# A nanobody against a Bacillales anti-sigma factor antagonist

The target, an anti-sigma factor antagonist from Bacillales: MNAIRKFTVYKQSNGKENIIYLSGELDLSAASELAAVLDSVVNQENQSLTLDLRELRYIDSTGIGMFVSVLKVRASMKAAFHIQHIPAKIQRLFDLTGVSRYFVNGNSPTANQRATERKEEII

The starting nanobody: QLQLVESGGGLVQAGGSLRLSCTASGSGIRMGWFRQGPGKEREFVAYIDVGGGGTYYADSVKGRFTISRDNAKNTLYLQMNSLKSEDTAVYYCAAFRIINYRPEPVWGKGTRVTVSS

Co-folded model of the target and the binder:
């Protein structure tokens, strides 16, 4: 069995911003762990939410779909949502799947609004 | 509405092989196989990602089962080799949609696999 397939999530919060550090491999097997952490922060509309991907080694369509879903929820509340420190390998995947423009600048309410207007449904 | 139809279950001797199929009424999906043995909870078996991701297996089936898909036919496969009596279960196809940042399964009706000793 390999422990390197494990996923780790760490929340850093200071009352005004929430930064969620993602490490390892984000796929279906990791989804419930990430969702549980997101439950604590997604609806805090007066605090910014940032996903930090510096230590993320892998993401699949499940993880990408979760990010897009968070973006839509935060946009509906007009709350800030950002993704930062995207590794080159993962950035290429965002480009190939057509989602990278949703995460351009990350800080812009306009970018968040555009992301919610163009979504390819994947079952 | 997404619908999943499994087939290929049956009775097989221990050490034998069986291939399950799951045909989806929609396309472009994260899909997997789960199973429920007698008196047990439904458990993960295997998962395959659409977007060029990988395949994933429960430890109990790794090396014996192979998940694959034919996107042209919207069909998911599970090749089961070296079957053991503990593989006896109803096998369910699942597809996952992201609802409120959570993957939520849509289930098939299941196909029964019985492994005789």
């Amino acid at each position: 069995m390999n422990a390197i397939r494990k996923f780790t999530v760490y929340k850093q919060s200071n009352g005004k911003e929430n930064i969620i550090y993602l490490s390892g491999e984000l796929d279906l097997s990791a989804a419930s762990e990430l969702a549980a952490v997101l439950d604590s922060v997604v609806n805090q509309e007066n605090q910014s939410l940032t996903l930090d991907l510096r230590e993320l080694r892998y993401i699949d369509s499940t993880g990408i779909g979760m990010f897009v879903s968070v973006l839509k929820v935060r946009a509906s509340m007009k709350a800030a949502f950002h993704i930062q420190h995207i590794p080159a390998k993962i950035q290429r995947l965002f480009d190939l799947t057509g989602v990278s423009r949703y995460f351009v600048n990350g800080n812009s309410p306009t970018a968040n609004q555009r992301a919610t207007e163009r979504k390819e449904e994947i079952i | 509405q997404l619908q999943l139809v499994e087939s290929g279950g049956g009775l097989v001797q221990a050490g034998g092989s069986l291939r399950l199929s799951c045909t989806a009424s929609g396309s472009g999906i994260r899909m997997g196989w789960f199973r429920q043995g007698p008196g047990k909870e439904r458990e993960f078996v295997a998962y395959i990602d659409v977007g060029g991701g990988g395949t994933y297996y429960a430890d109990s089936v790794k090396g014996r089962f192979t998940i694959s898909r034919d996107n042209a036919k919207n069909t998911l496969y599970l090749q089961m080799n070296s079957l053991k009596s503990e593989d006896t279960a109803v096998y369910y196809c699942a597809a996952f949609r992201i609802i409120n940042y959570r993957p939520e399964p849509v289930w098939g009706k299941g196909t029964r696999v019985t492994v005789s000793s």

The site was mostly helical. Target residues Leu28, Ala35, Leu38, Val42, Met66 and Val70 offered hydrophobic surface, while Asp27, Asp39, Asp60, Ser61 and Thr62 supplied polar groups. Numbering is sequential along each chain, not by an antibody scheme. All structures and binding outcomes here were computed, not measured. Each mutant was built on, and compared with, the best design so far, the incumbent.

## CDR2 and the Asp60 loop

D49S was predicted to be unfavorable. In CDR2, Asp49 had hydrogen-bonded to the backbone and side chain of target Ser61, despite lying against the like-charged Asp60. Serine removed that repulsion but was perhaps too short to keep the bonds; the mutant had no reliable pose.

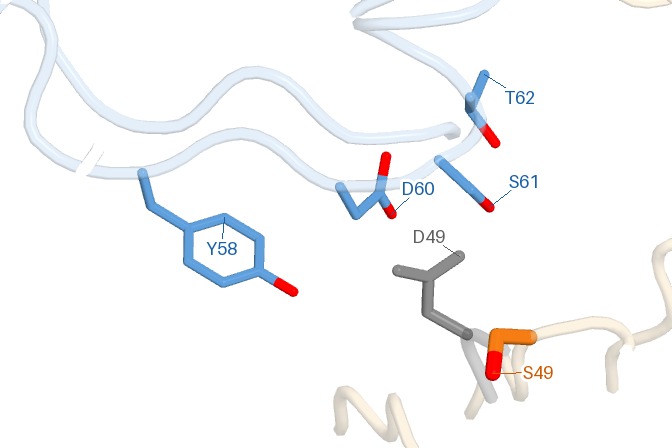
D49S beside target Tyr58, Asp60, Ser61 and Thr62, with the old side chain gray, the new one orange and target residues blue. The close-ups each come from a single predicted structure, whose polar contacts are dashed; some don't hold up in repeat predictions, and the text doesn't count them.

The D49Y mutant was expected to bind less tightly than the incumbent. It too could not be placed confidently. With small and large neutral replacements both losing, aspartate's bonds to target Ser61 seemed worth the charge penalty.

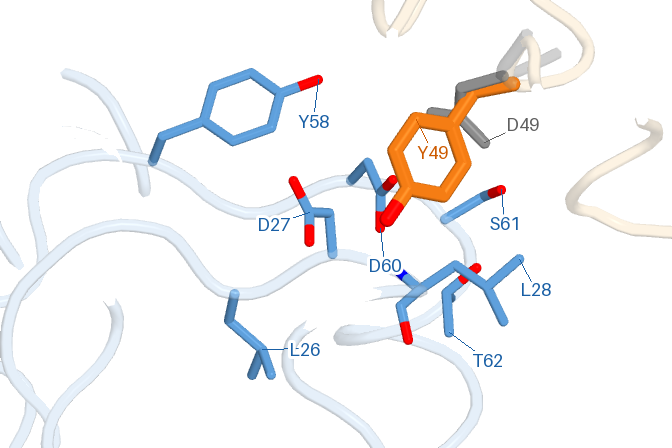
D49Y laid onto the earlier pose, near target Asp27, Leu28, Asp60 and Ser61.

## CDR3, the helical face and the flanking loops

By the model's account, F96V with Y101N likely diminished binding greatly. In CDR3, Phe96 had rested on target Leu28, while Tyr101 lay against target Ala35, Leu38, Val42 and Val70 and hydrogen-bonded to Asp39. Losing the rings probably stripped away much buried surface, but no clear pose emerged and neither swap was isolated.

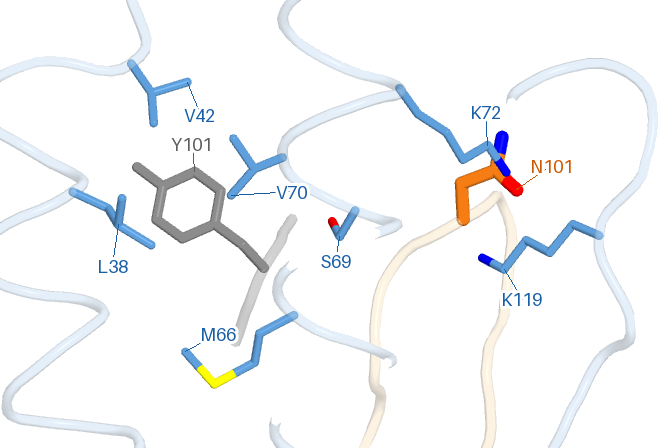
Y101N superimposed on the earlier pose, among target Leu38, Val42, Ser69 and Val70.

I98V came out as unfavorable in the prediction. The binder's Ile98 had packed against target Gly65 and Met66. A glycine leaves a hollow on a helix, and valine may have been too short to fill it, though its placement was uncertain.

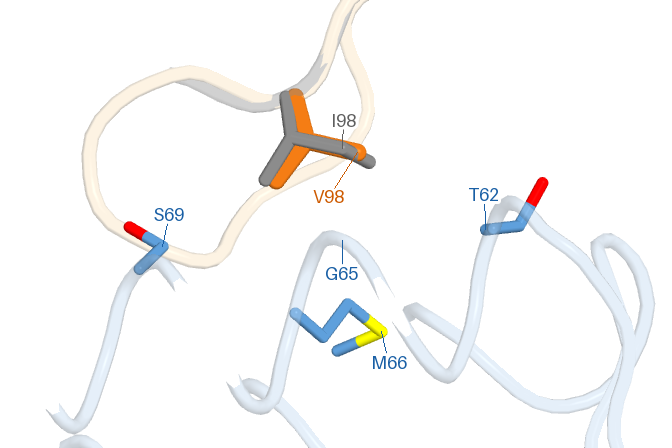
I98V facing target Thr62, Gly65, Met66 and Ser69.

The I29Y mutant was predicted to hold the target more loosely than the incumbent. Ile29, in CDR1, had only grazed the target's terminal Ile123. With no dependable pose for the mutant, the contacts did not explain the loss.

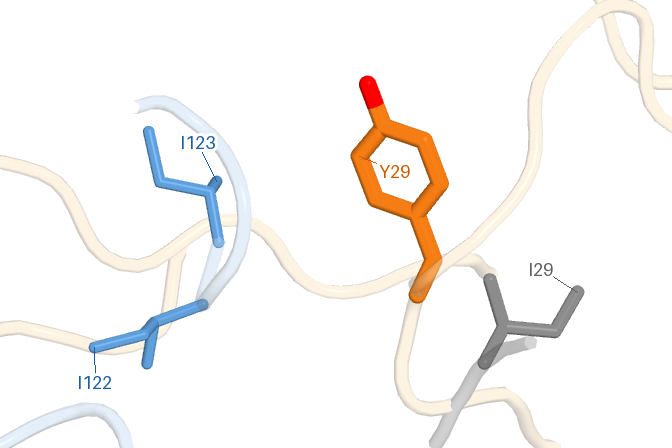
I29Y near target Ile122 and Ile123.

According to the model, I98T with Y101H likely weakened binding severely. Threonine brought polarity to the position facing target Gly65 and Met66, and histidine offered a smaller, more polar ring to target Leu38, Val42 and Val70. Either could have hurt, and the binding mode was unresolved.

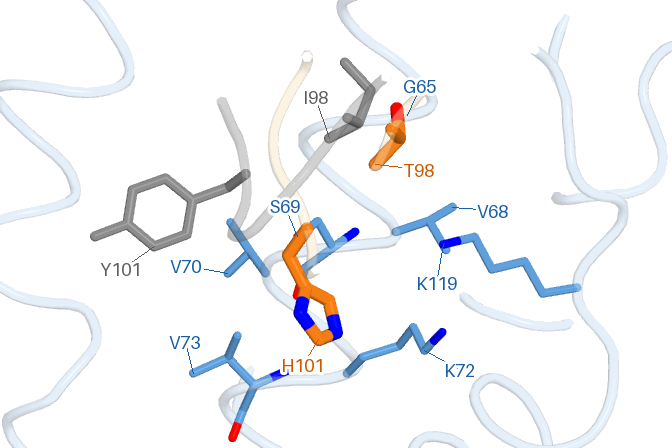
Y101H and I98T on the earlier pose, with target Gly65, Ser69, Val70 and Val73.

For G54I, the computed effect was unfavorable. Gly54 in CDR2 had made no lasting target contact, and the mutant had no trustworthy pose. The loop may have needed glycine's backbone freedom here, but the contacts gave no answer.

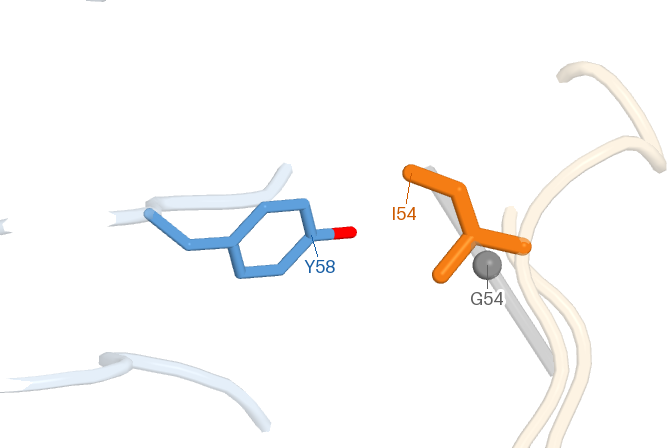
G54I overlaid on the earlier pose, beside target Tyr58.

The mutant combining I29V and Y56M was expected to bind more weakly than the incumbent. Tyr56, just past CDR2, had leaned on target Asp27, whereas the binder's Ile29 scarcely reached the target. Losing the ring was a plausible cause, but paired swaps and an uncertain pose left that open.

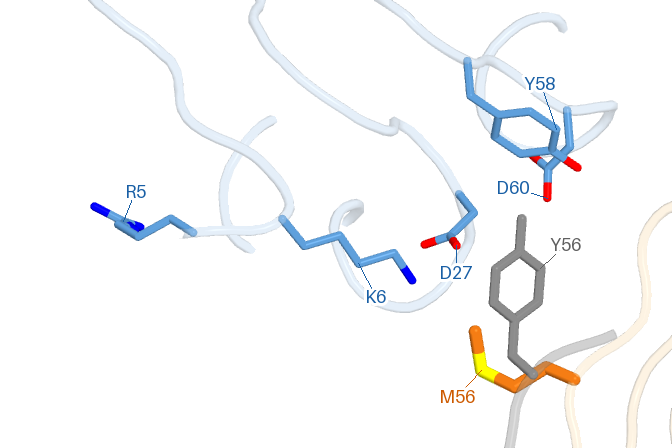
Y56M with target Lys6, Asp27, Tyr58 and Asp60.

The model suggested that I98T alone likely reduced binding. No convincing pose resulted. Threonine and valine are both shorter than isoleucine, so reach toward target Gly65 and Met66 was the simplest explanation for both losses.

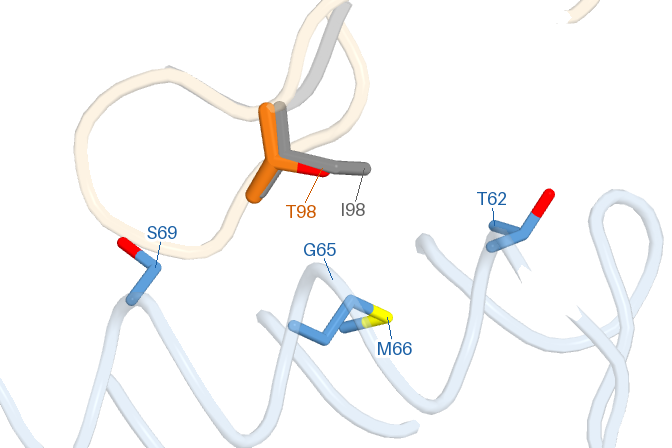
I98T opposite target Thr62, Gly65, Met66 and Ser69.

Y47R with R97K was computed to be unfavorable. Tyr47, just before CDR2, had touched target Leu28 and hydrogen-bonded to Thr62; Arg97 in CDR3 had no consistent target partner. A charge beside that leucine might have been costly, but the complex was poorly defined and the swaps were not separated.

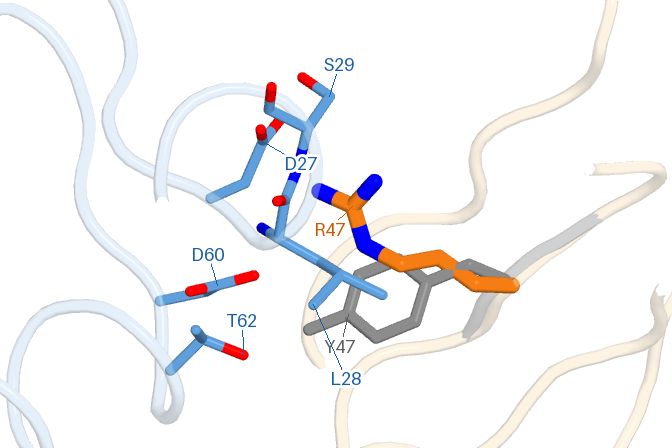
Y47R placed on the earlier pose, near target Asp27, Leu28, Asp60 and Thr62.

The R102Y mutant was predicted to bind far less tightly than the incumbent. In CDR3, Arg102 had lain across target Ala35 and formed a salt bridge with Asp39. Neutral tyrosine could not supply that pairing, which may explain why no firm pose appeared.

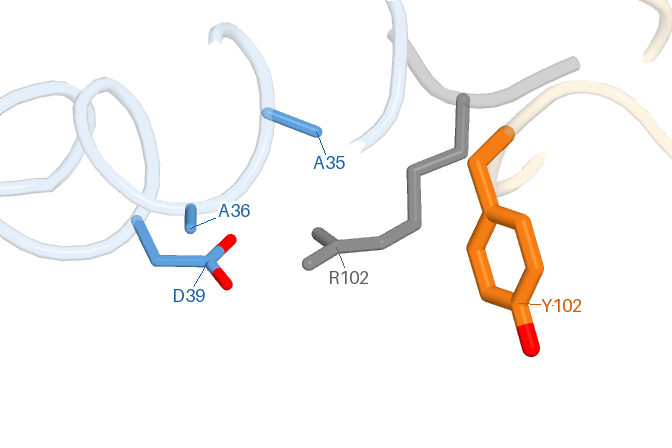
R102Y on the earlier pose, beside target Ala35, Ala36 and Asp39.

Going by the model, Y101R likely cut binding sharply. Arginine could in principle have paired with target Asp39, but it was probably a poor substitute for a ring against target Leu38, Val42 and Val70. The pose was indeterminate, and the starting design remained the incumbent.

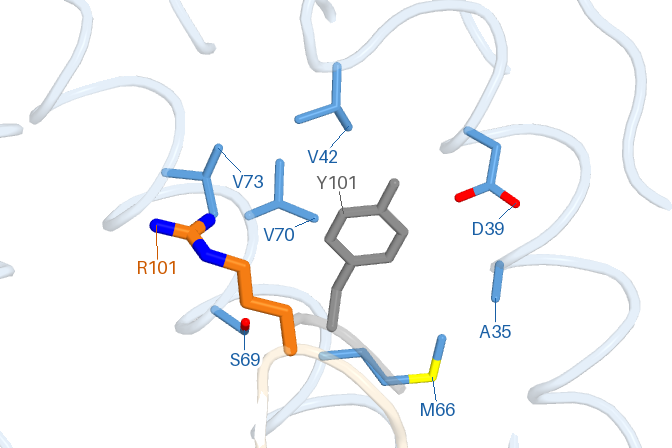
Y101R laid over the earlier pose, among target Ala35, Asp39, Val42 and Val70.

## Around target Ser61 and Asp39

G52T was predicted to be favorable, and this mutant became the incumbent. Gly52 in CDR2 had lacked a steady partner, and threonine only brushed target Ser61 and Leu93. The pose shifted, however: binder Ile29 replaced Arg30 against target Thr62, and binder Asp49 stopped packing against target Asp60. The gain may have come from that resettling more than from threonine's own contacts.

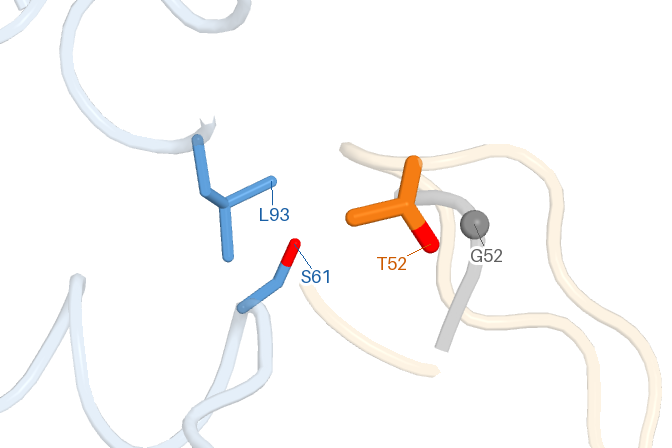
G52T with target Ser61 and Leu93.

The mutant carrying R30N and T52H was expected to bind less tightly than the new incumbent. In the shifted pose, Arg30 of CDR1 had touched target Leu28 and formed a salt bridge with Asp60; asparagine traded these for a hydrogen bond to target Thr62. His52 gained packing against target Tyr58 and Leu93, and binder Asp49 pressed on target Asp60 again. Poorer charge balance may have outweighed the added packing, though neither swap was tested alone.

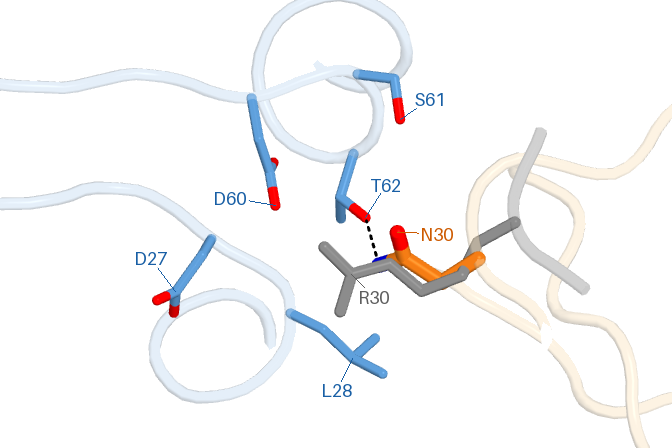
R30N near target Leu28, Asp60, Ser61 and Thr62.

In the model, Y101I likely diminished binding. Isoleucine kept the backbone hydrogen bond to target Ser69 and still met Leu38 and Val70, but it lost target Ala35, Val42 and the hydrogen bond to Asp39. Hydrophobicity apparently could not replace tyrosine's length and hydroxyl.

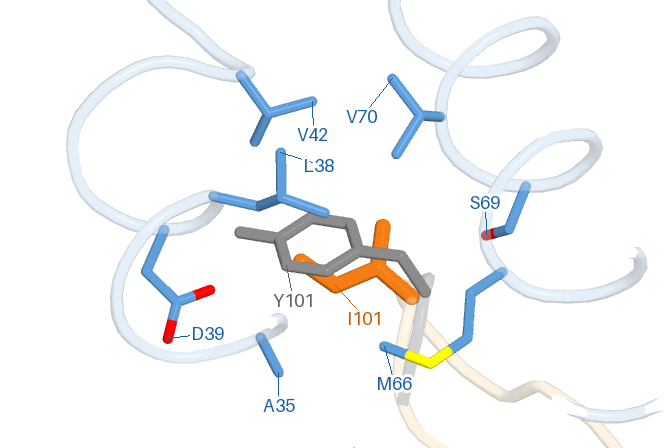
Y101I among target Ala35, Leu38, Asp39, Val42, Ser69 and Val70.

G51I was computed to be strongly favorable and joined Thr52 in the incumbent. Where the CDR2 glycine had only skimmed target Ser61, isoleucine packed against it and against Thr97, probably covering unused surface. The surroundings adjusted too: binder Tyr47 regained its hydrogen bond to target Thr62, binder Ile29 and Pro103 came off that threonine, and binder Arg30 moved from target Leu28 to Ser61.

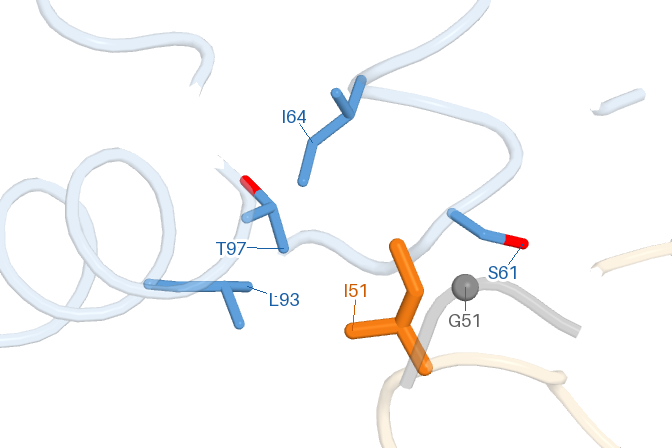
G51I facing target Ser61, Ile64, Leu93 and Thr97.

The mutant with R30I and Y56W was predicted to bind more tightly than the incumbent, and both swaps were kept. Tyr56 had touched target Asp27 and hydrogen-bonded to Tyr58 and Asp60; tryptophan instead laid its broader ring against the latter pair. Ile30 gave up arginine's contacts with target Ser61 and Ile123 and hardly met the target. Binder Pro103 returned to target Thr62, binder Tyr47 lost its bond there, and binder Asp49 and Thr52 eased off target Asp60. Better packing may have repaid the lost hydrogen bonds, but the credit belonged to the swaps jointly.

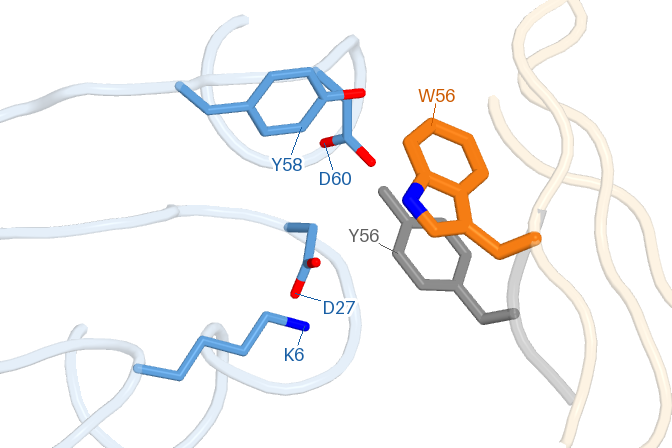
Y56W beside target Lys6, Asp27, Tyr58 and Asp60.

From what the model said, D49Q with F96W likely weakened binding a great deal. Gln49 hydrogen-bonded to target Tyr58 and Asp60 but abandoned Ser61. Trp96 stayed on target Leu28, while binder Tyr47 lost that leucine and binder Trp56 lost target Tyr58. This fitted the earlier hints that Asp49's bonds mattered, although crowding by the larger ring could also have contributed.

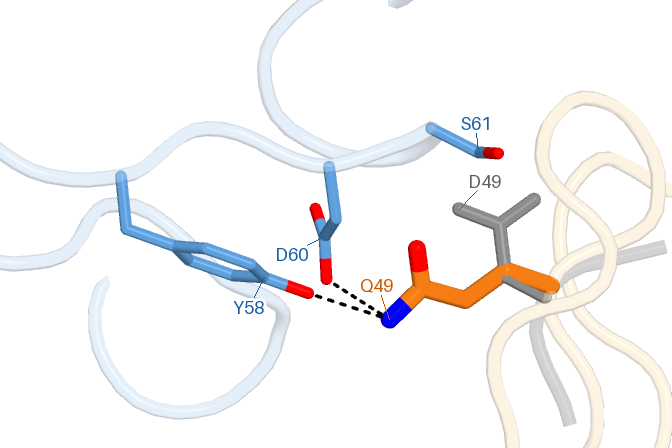
D49Q with target Tyr58, Asp60 and Ser61.

Y47L with R102W was predicted to be strongly unfavorable. Leu47 still touched target Leu28. Trp102 spread over target Ser32, Ala35, Ala36 and Asp39, but offered only a hydrogen bond in place of the salt bridge, and binder Pro103 lifted off target Leu28 and Thr62. As with R102Y, the missing charge was a likely cause, though Y47L may have shared the blame.

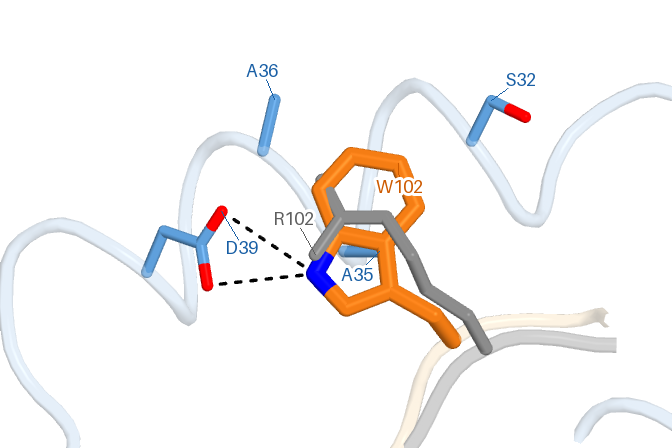
R102W against target Ser32, Ala35, Ala36 and Asp39.

## The interface as a whole

The best design carried R30I, G51I, G52T and Y56W. Its interface was modelled with confidence, and its predicted binding was far better than that of the start.

Its sequence: QLQLVESGGGLVQAGGSLRLSCTASGSGIIMGWFRQGPGKEREFVAYIDVITGGTWYADSVKGRFTISRDNAKNTLYLQMNSLKSEDTAVYYCAAFRIINYRPEPVWGKGTRVTVSS

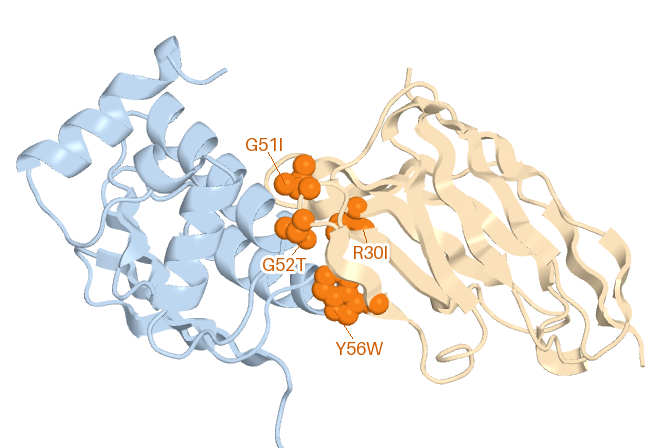
The final complex, target pale blue and binder pale orange, with side chains that differ from the start as orange spheres.

On the helical face, the predictions favored a CDR3 with tyrosine at 101, spanning the hydrophobic patch to reach target Asp39, and arginine at 102 to pair with that same acid. They preferred isoleucine at 98 over target Gly65 and Met66. Binder Tyr47, Phe96 and Pro103 covered target Leu28, although none was varied alone.

Around target Ser61, they favored aspartate at binder position 49 for hydrogen bonding, isoleucine at 51 for packing, and threonine at 52. Tryptophan at 56, against target Tyr58 and Asp60, was favored in combination with isoleucine at 30.

They argued against shortening the binder's Ile98, replacing Tyr101, trading Arg102 for an aromatic, or removing Asp49 merely because it sat near another acid. Added bulk at binder positions 29 and 54 also fared poorly, so a position with little target contact was not necessarily room to fill.